Nanobody variants against a Chloroflexota DUF2185 protein

The target was a DUF2185 domain-containing protein from a Chloroflexota bacterium.

Target sequence: MGSKQQRWPFPVGPDARAATTKRIVHEGHPILAVVHDIDGDWEFIDNGPLELDDLMLVHLAHIVEHYPEVIEFADLPPGWEARRVDATSDWRRSPLTVEPN

Starting nanobody, numbered sequentially along the chain: QVQLQESGGGLVQAGGSLTLSCAVSGLIFSLLAVGWFRQAPGKEREFVAAIELSNGNTYYTDSVKGRFTISRDNAKNTVFLQMNSLKPEDTAVYYCAARNSRSLLGIIREKKYDYWGQGTQVTVSS

The predicted pose of the binder on its target:
């Protein structure tokens, strides 16, 4: 690999704000789900219960720096997620389901 | 598409109670959550409470936990915000909002709500 930096892989810039949890950022919990929402926003969460005071917004670059495994999912289309059972399990991709008309 | 109509606002003494209602009509089968936001004079609109329509899970901002309860009528498309132990700091225009976007962390984010009511004034006198 040469000295040039790699191309940024996500469809939004590195300064875009992504939603995550304090458990992931401050306590090092593994990311167990990557969500690319319908509106283009990104979420990085674990499988623990969601508490409102646990929500954080961070720059996407911060997530990529500390959790480089998420780069694999930069090609998730909007409305899709990738999940795994634990940090050593394989990821599975699936759409975020909205009930039809 | 989806229309929201708030009711139940008014003037109440500090320590008192008030119930807000949000009637939801239109193409409602795709909605995933209903929430309440409020805007005090000179302040930004803030999240108050939300309920997920499929599972009944509820969420509250810290300043209202233990005092406010969000609920829904299972037979009707109406969501309620029961407000107890009201304080002058609760004075605001309260807005009902609904979302059809699937995002767990988006439930408290104003921009993730697609449909909005016109608001109802709540005034808490000291």

All structures and binding outcomes here came from computed predictions of the interface, and none was measured.

The first variant combined Phe29Arg in CDR1 with Ser103Gly and Leu105Tyr in CDR3. Its predicted binding was weaker than that of the starting design. Neither could be placed reliably on the target, so no contacts could explain the difference. The starting design remained the incumbent.

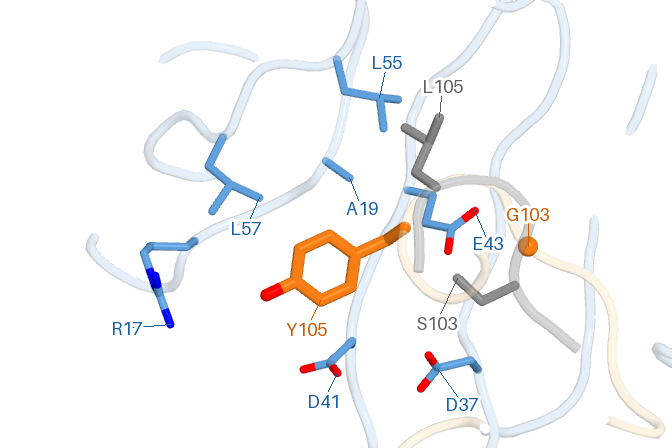
Leu105Tyr and Ser103Gly near target Ala19, Asp37, Asp41 and Glu43, with old side chains in gray, new ones in orange and target residues in blue. Dashes in these pictures mark polar contacts in a single prediction; the text goes by what most predictions agree on, which may be fewer bonds.

Lys111His, alone in CDR3, was expected to give a weaker binder and was dropped. Histidine is shorter than lysine and mostly neutral, but the binding position was uncertain with either residue, which left the result unexplained.

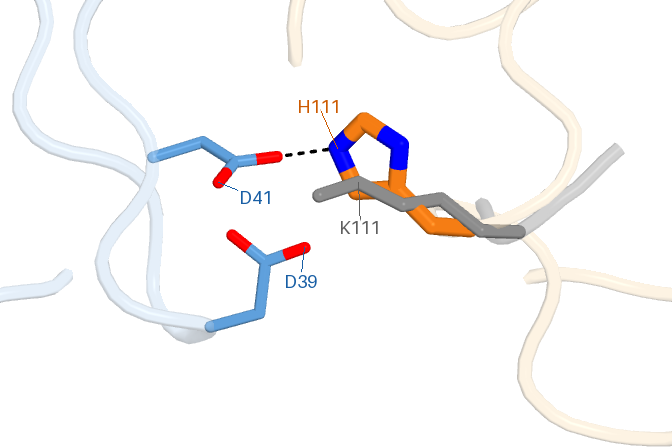
Lys111His beside target Asp39 and Asp41.

Asn100Arg, Ser101Thr and Lys112Gln were made together in CDR3. Predicted binding was stronger, and this variant became the incumbent. The nanobody now had a well-defined position. Its Gln112 hydrogen-bonded to target Asp37 and Asp39 and lay against Ile38 and Asp39. Its Arg100 grazed the target loop from Leu96 to Val98, and its Thr101 brushed Leu96 and Thr97. The gain could not be divided among the three mutations.

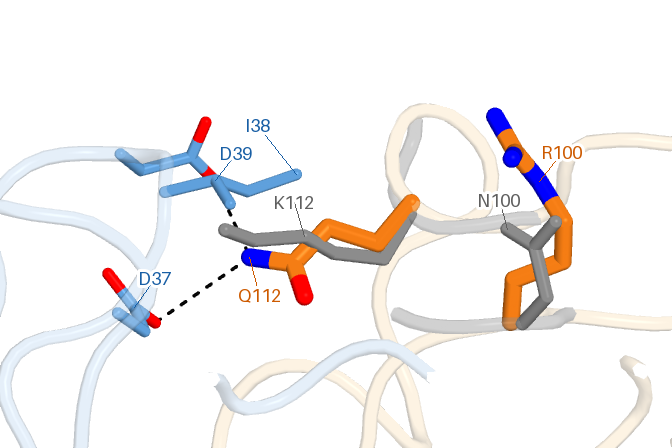
Lys112Gln and Asn100Arg with target Asp37, Ile38 and Asp39, the two designs superposed.

With Gln112Val in CDR3, predicted binding was far weaker. The model could no longer seat the nanobody reliably. Valine is short and has no side-chain hydrogen-bond donor, so it probably left target Asp37 and Asp39 without the partner that the glutamine amide had supplied. Gln112 stayed.

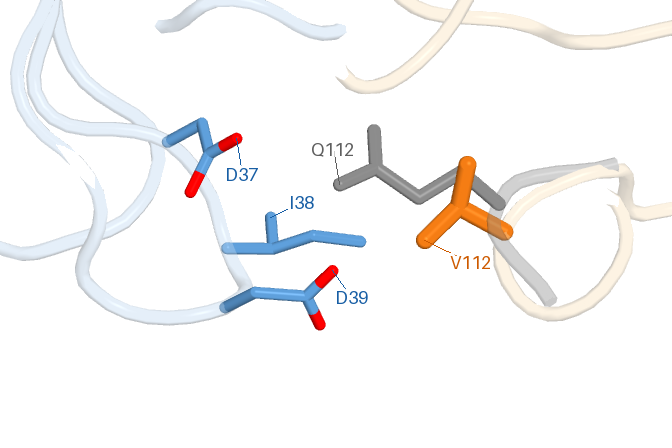
Gln112Val with target Asp37, Ile38 and Asp39, the two designs superposed.

Arg100Asn restored the original CDR3 residue and made for weaker predicted binding. Asparagine still brushed target Thr97 and Val98 but no longer reached Leu96. Such light contacts explained little, although arginine's length and positive charge may have suited this acidic target. Arg100 was retained.

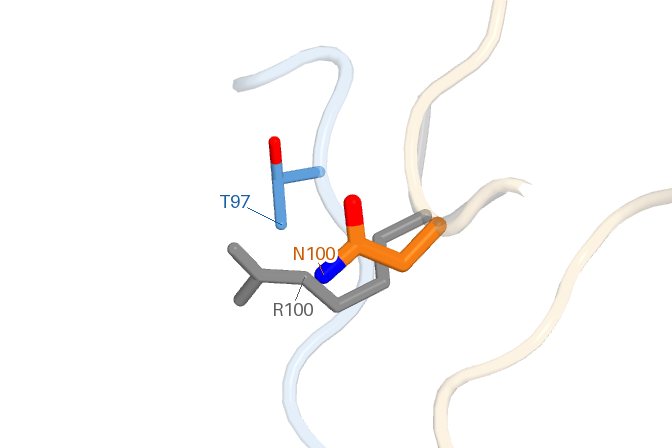
Arg100Asn beside target Thr97.

A variant with Leu105Gln, Ile108Trp and Arg109Asn, all in CDR3, was expected to be a much weaker binder and was discarded. It had no dependable placement. In the incumbent, Leu105 rested against target Ala19, Asp41 and Glu43, with a backbone hydrogen bond to Glu43. Ile108 met target Leu52, and Arg109 formed salt bridges with target Asp37, Asp39 and Asp41. Removing the charge from that acidic cluster was a plausible cause, but a polar residue at 105 or a bulky one at 108 could also have contributed.

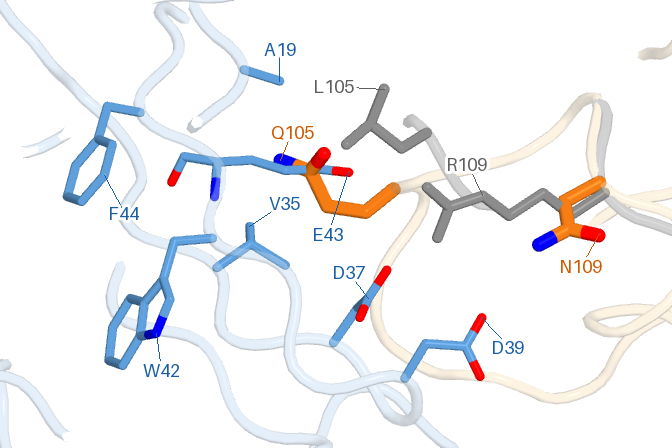
Leu105Gln and Arg109Asn near target Ala19, Asp37, Asp39 and Glu43, the two designs superposed.

Phe29Thr and Leu32Tyr in CDR1 were paired with Asn57Thr in CDR2. Predicted binding was far weaker, and the incumbent stood. The binder's Phe29 had lain against target Pro100, its Leu32 against Val98, and its Asn57 just within reach of Pro49. The variant could not be positioned with confidence. Shrinking one CDR1 side chain while enlarging the other may have spoiled the fit to the target loop, though no mutation was isolated.

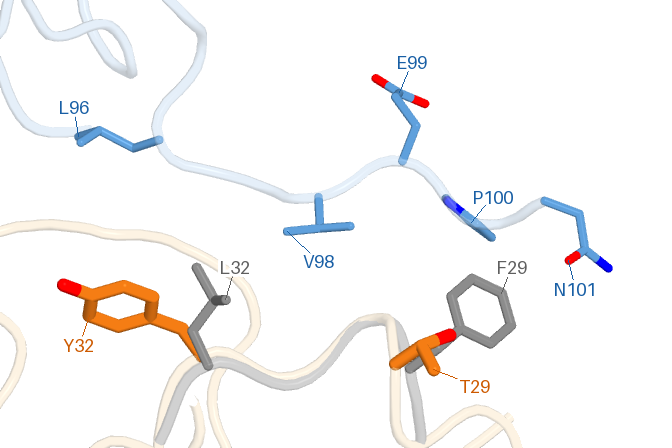
Phe29Thr and Leu32Tyr along target Leu96 to Asn101, the two designs superposed.

Phe29Asn and Ser30Asp in CDR1, together with Ile108Val in CDR3, gave weaker predicted binding and were set aside. Asn29 made no consistent contact where the phenyl ring had covered target Pro100. Binder residue 30 shifted from grazing target Val98 to grazing Glu99, bringing two acids near each other. Val108 preserved the contact with target Leu52, so the CDR1 mutations seemed the likelier cause.

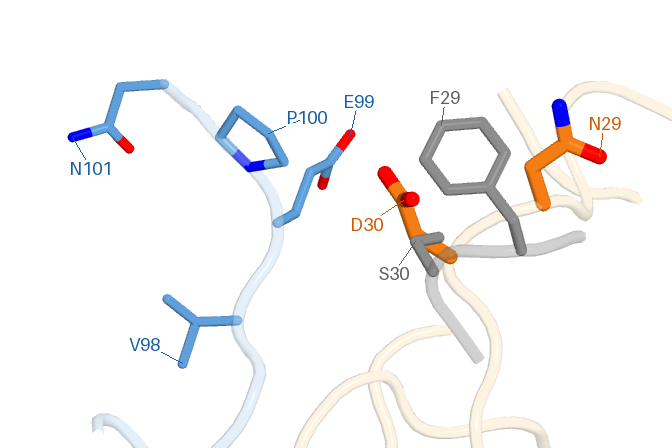
Phe29Asn and Ser30Asp near target Val98, Glu99 and Pro100.

The single CDR3 mutation Thr101Phe was expected to bind much more weakly. Threonine had only brushed target Leu96 and Thr97, yet with phenylalanine the modelled complex became unreliable. The site probably had too little room for an aromatic ring, and threonine was kept.

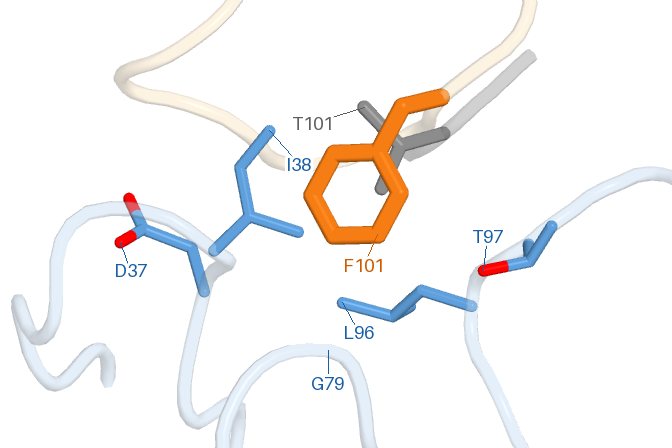
Thr101Phe among target Asp37, Ile38, Leu96 and Thr97.

For Ser103Ala, Leu104Ile and Leu105Ile, consecutive in CDR3, predicted binding was far weaker. No clear binding position survived. The binder's Ser103 had hydrogen-bonded to target Asp37, which an alanine side chain cannot do. Both leucines had made backbone hydrogen bonds to Glu43 on a target strand, with Leu104 also touching target Leu50 and Leu55. The missing hydroxyl or the altered branching could have been responsible, and none of the three was carried forward.

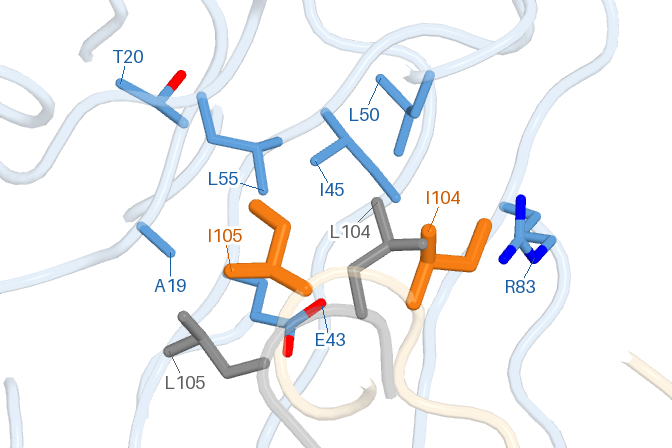
Leu105Ile and Leu104Ile near target Ala19, Glu43, Leu50 and Leu55.

Phe29Ile in CDR1 left predicted binding essentially unchanged. Isoleucine made light contact with target Val98 and Pro100 in place of the ring's fuller contact with Pro100. Another sizeable hydrophobic residue apparently served about as well, and the incumbent kept Phe29.

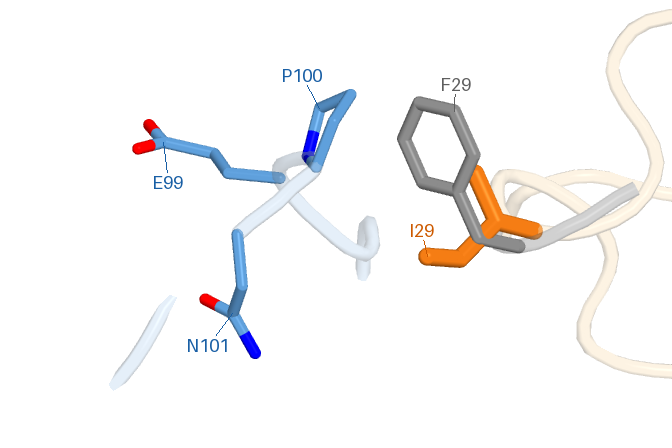
Phe29Ile beside target Glu99, Pro100 and Asn101.

Leu32Asn, also in CDR1, was expected to be a stronger binder and became the incumbent. Leucine's nonpolar contact with target Val98 gave way to a hydrogen bond from asparagine to the backbone of target Leu96. Loops often leave backbone groups exposed, and a short amide probably matched this one better than a hydrocarbon did.

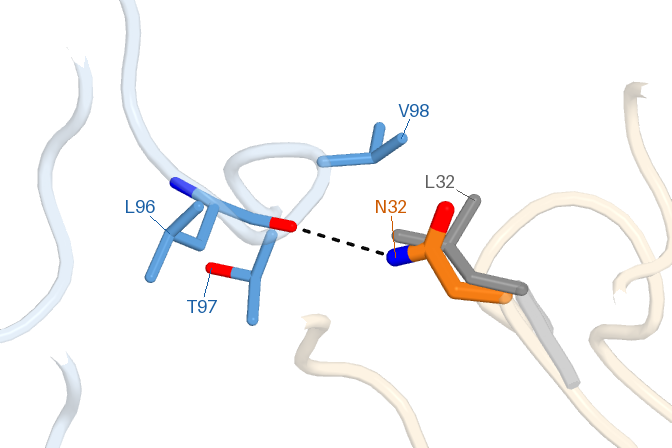
Leu32Asn beside target Leu96, Thr97 and Val98.

Leu105Phe in CDR3 made predicted binding much weaker and was not adopted. The residue kept its backbone hydrogen bond and its contacts with target Ala19 and Glu43, and exchanged Asp41 for Leu55 and Leu57. Elsewhere, however, the binder's Asn32 lost its bond to target Leu96, while its Ser103 and Arg109 lost their hydrogen bond and salt bridge to target Asp37. Making room for the ring may have shifted the nanobody, gaining hydrophobic contact at the cost of polar anchors.

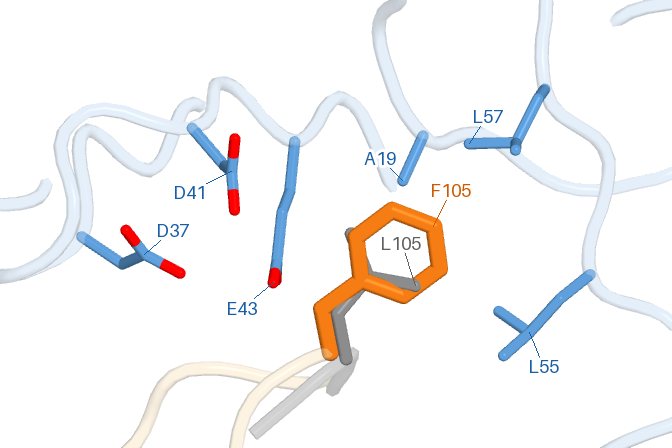
Leu105Phe among target Ala19, Asp41, Glu43, Leu55 and Leu57.

Lys111His in CDR3 was tried again, now on the current incumbent. Predicted binding was stronger, and the mutation was kept. Lysine had no lasting target contact, whereas histidine lay against target Asp39 and hydrogen-bonded to it. This apparently outweighed the loss of the salt bridge from framework Lys65 to target Glu51, and of packing by the binder's Ile108 against target Leu52 and its Gln112 against Asp39. The same mutation had weakened predicted binding in the starting design, suggesting that it helped only once CDR3 was settled beside the aspartate.

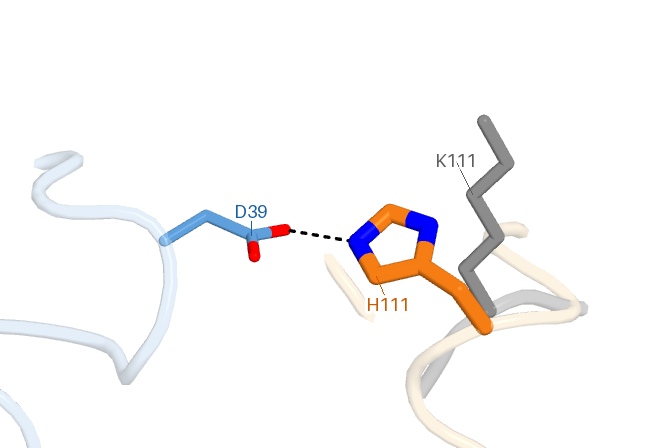
Lys111His beside target Asp39.

Ser103Arg, Gly106Phe and Arg109Pro in CDR3 produced a variant expected to be a far weaker binder. Its placement was uncertain, and the incumbent was unchanged. The mutations removed the serine hydroxyl bonded to target Asp37, added bulk where glycine had skimmed target Glu43, and deleted the salt bridges to target Asp37, Asp39 and Asp41. Proline also restricts the backbone, so several causes were possible. The new arginine did not make up for these changes.

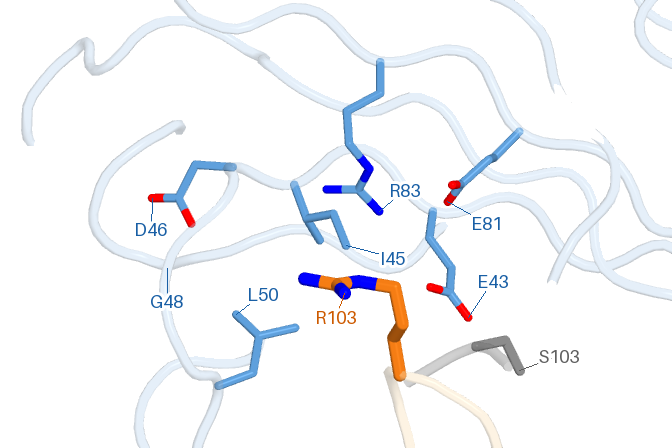
Ser103Arg near target Glu43, Ile45, Glu81 and Arg83.

Thr58Lys in CDR2 was combined with Leu104Ile and Ile108Val in CDR3. Predicted binding was stronger, and all three entered the incumbent. Lys58 brushed target Glu51 as well as Leu50, placing a positive charge near an acid without forming a salt bridge. Ile104 kept the backbone bond to target Glu43 and the contacts with Leu50 and Leu55, while its packing moved from Ile45 to Glu43. Val108 grazed target Leu52, as isoleucine had. The binder's Tyr59 also gained contact with target Glu51, and its Arg100 a salt bridge with target Glu99. No single mutation could be credited, but both CDR3 mutations, seen earlier in variants with weaker predicted binding, were evidently tolerable here.

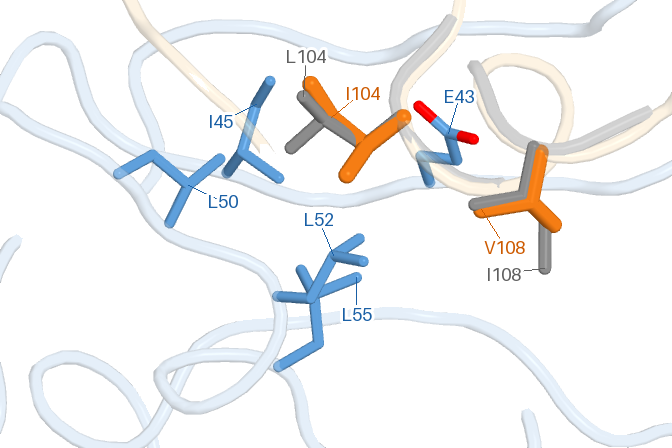
Leu104Ile and Ile108Val near target Glu43, Ile45, Leu50, Leu52 and Leu55.

With Phe29Lys in CDR1 and Arg102Leu and His111Tyr in CDR3, predicted binding was much weaker, and the variant was dropped. The model found no convincing arrangement. The binder's Arg102 had formed a salt bridge with target Glu81 and rested against Leu96, despite the like charge of target Arg83 nearby. Leucine could not supply that bridge. The contacts of Phe29 with target Pro100 and of His111 with target Asp39 were put at risk too, so the cause remained open.

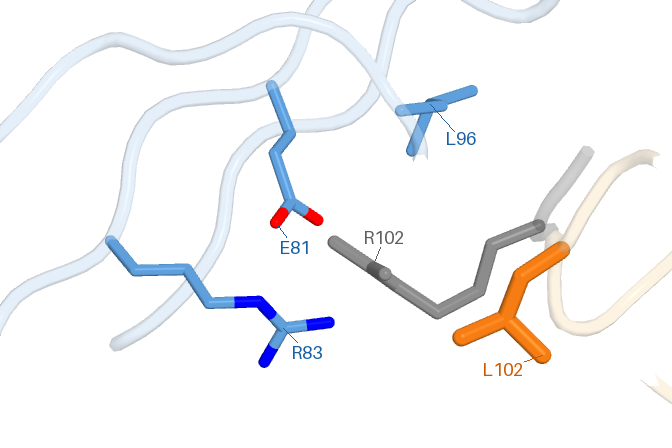
Arg102Leu among target Glu81, Arg83 and Leu96.

Thr101Val in CDR3 was expected to yield a weaker binder. Threonine by now lay against target Ile38, and valine kept that contact while adding Leu96 and Thr97. The binder's Arg102 gained a backbone-to-backbone hydrogen bond with target Leu96, but its packing shifted from Leu96 to target Arg83. The contacts did not clearly explain the result. Closer approach of the two arginines or loss of the hydroxyl may have mattered, and Thr101 stayed.

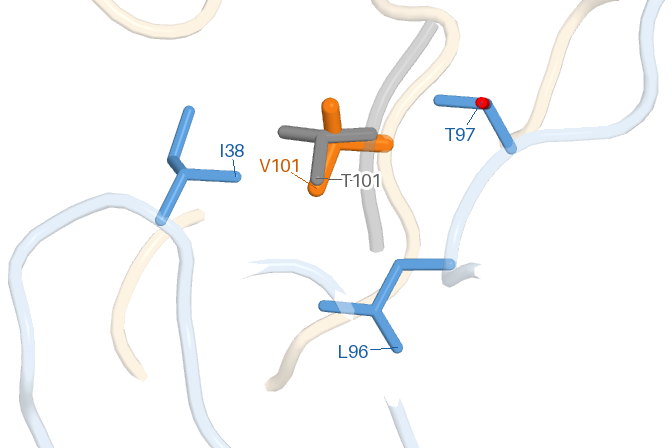
Thr101Val among target Ile38, Leu96 and Thr97.

Thr101Val was then joined by Arg102Tyr and Ser103Lys in CDR3. Predicted binding was far weaker than the incumbent's, with no trustworthy placement. Valine alone had cost less, which implicated the added mutations or their combination with it. Tyrosine could not reproduce the salt bridge to target Glu81, and lysine may have been too long for serine's place against target Asp37.

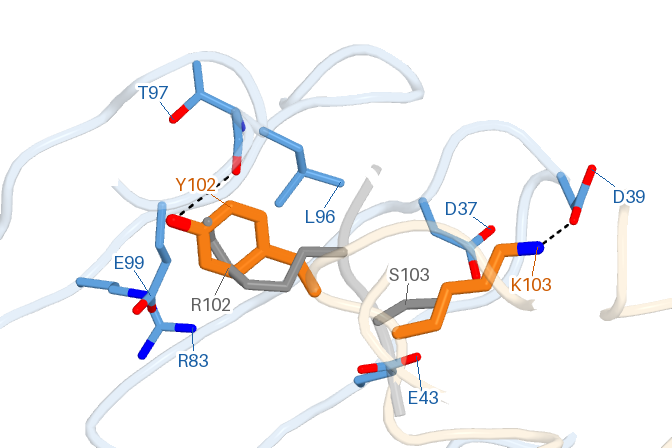
Arg102Tyr and Ser103Lys near target Asp37, Glu43, Arg83 and Leu96.

The best design overall was the incumbent established by Thr58Lys, Leu104Ile and Ile108Val, which also carried Leu32Asn, Asn100Arg, Ser101Thr, Lys111His and Lys112Gln. It had a confidently modelled interface and was expected to be a far stronger binder than the starting design.

Final sequence: QVQLQESGGGLVQAGGSLTLSCAVSGLIFSLNAVGWFRQAPGKEREFVAAIELSNGNKYYTDSVKGRFTISRDNAKNTVFLQMNSLKPEDTAVYYCAARRTRSILGIVREHQYDYWGQGTQVTVSS

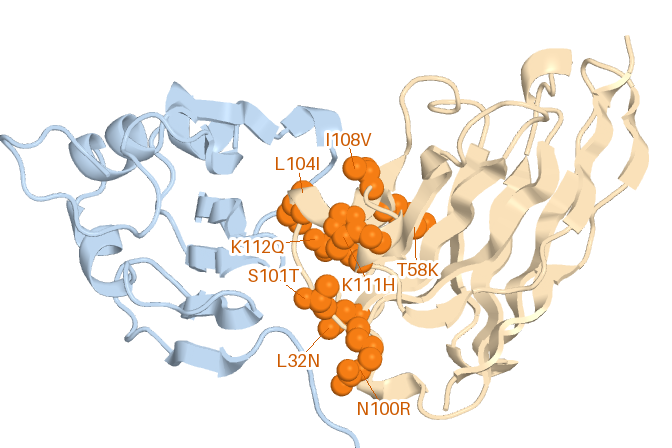
The whole final complex, with the target in pale blue, the binder in pale orange and side chains that differ from the start as orange spheres.

Taken together, the predictions favored a CDR3 that met the target's acidic cluster of Asp37, Asp39 and Asp41 with positive charge and hydrogen-bond donors: Arg109, Gln112, His111 and the small Ser103. Single mutations supported Gln112 and His111, while Arg109 and Ser103 were only changed in groups. They also favored aliphatic residues at binder positions 104 and 105, with backbones bonded to target Glu43 and side chains against target Leu50, Leu55 and Ala19.

Along the target loop from Leu96 to Pro100, the predictions favored a short amide at binder position 32, a hydrophobic residue at 29 and arginine at 100 to pair with target Glu99. The binder's Thr101 suited the space beside target Ile38, its Arg102 paired with target Glu81, and its Tyr59 covered target Glu51 and Leu52. The predictions disfavored phenylalanine at 101 or 105, valine at 101 or 112, and combinations that removed Ser103 or the arginines at 102 and 109. Extra hydrophobic contact did not improve predicted binding when it came at the expense of the polar anchors.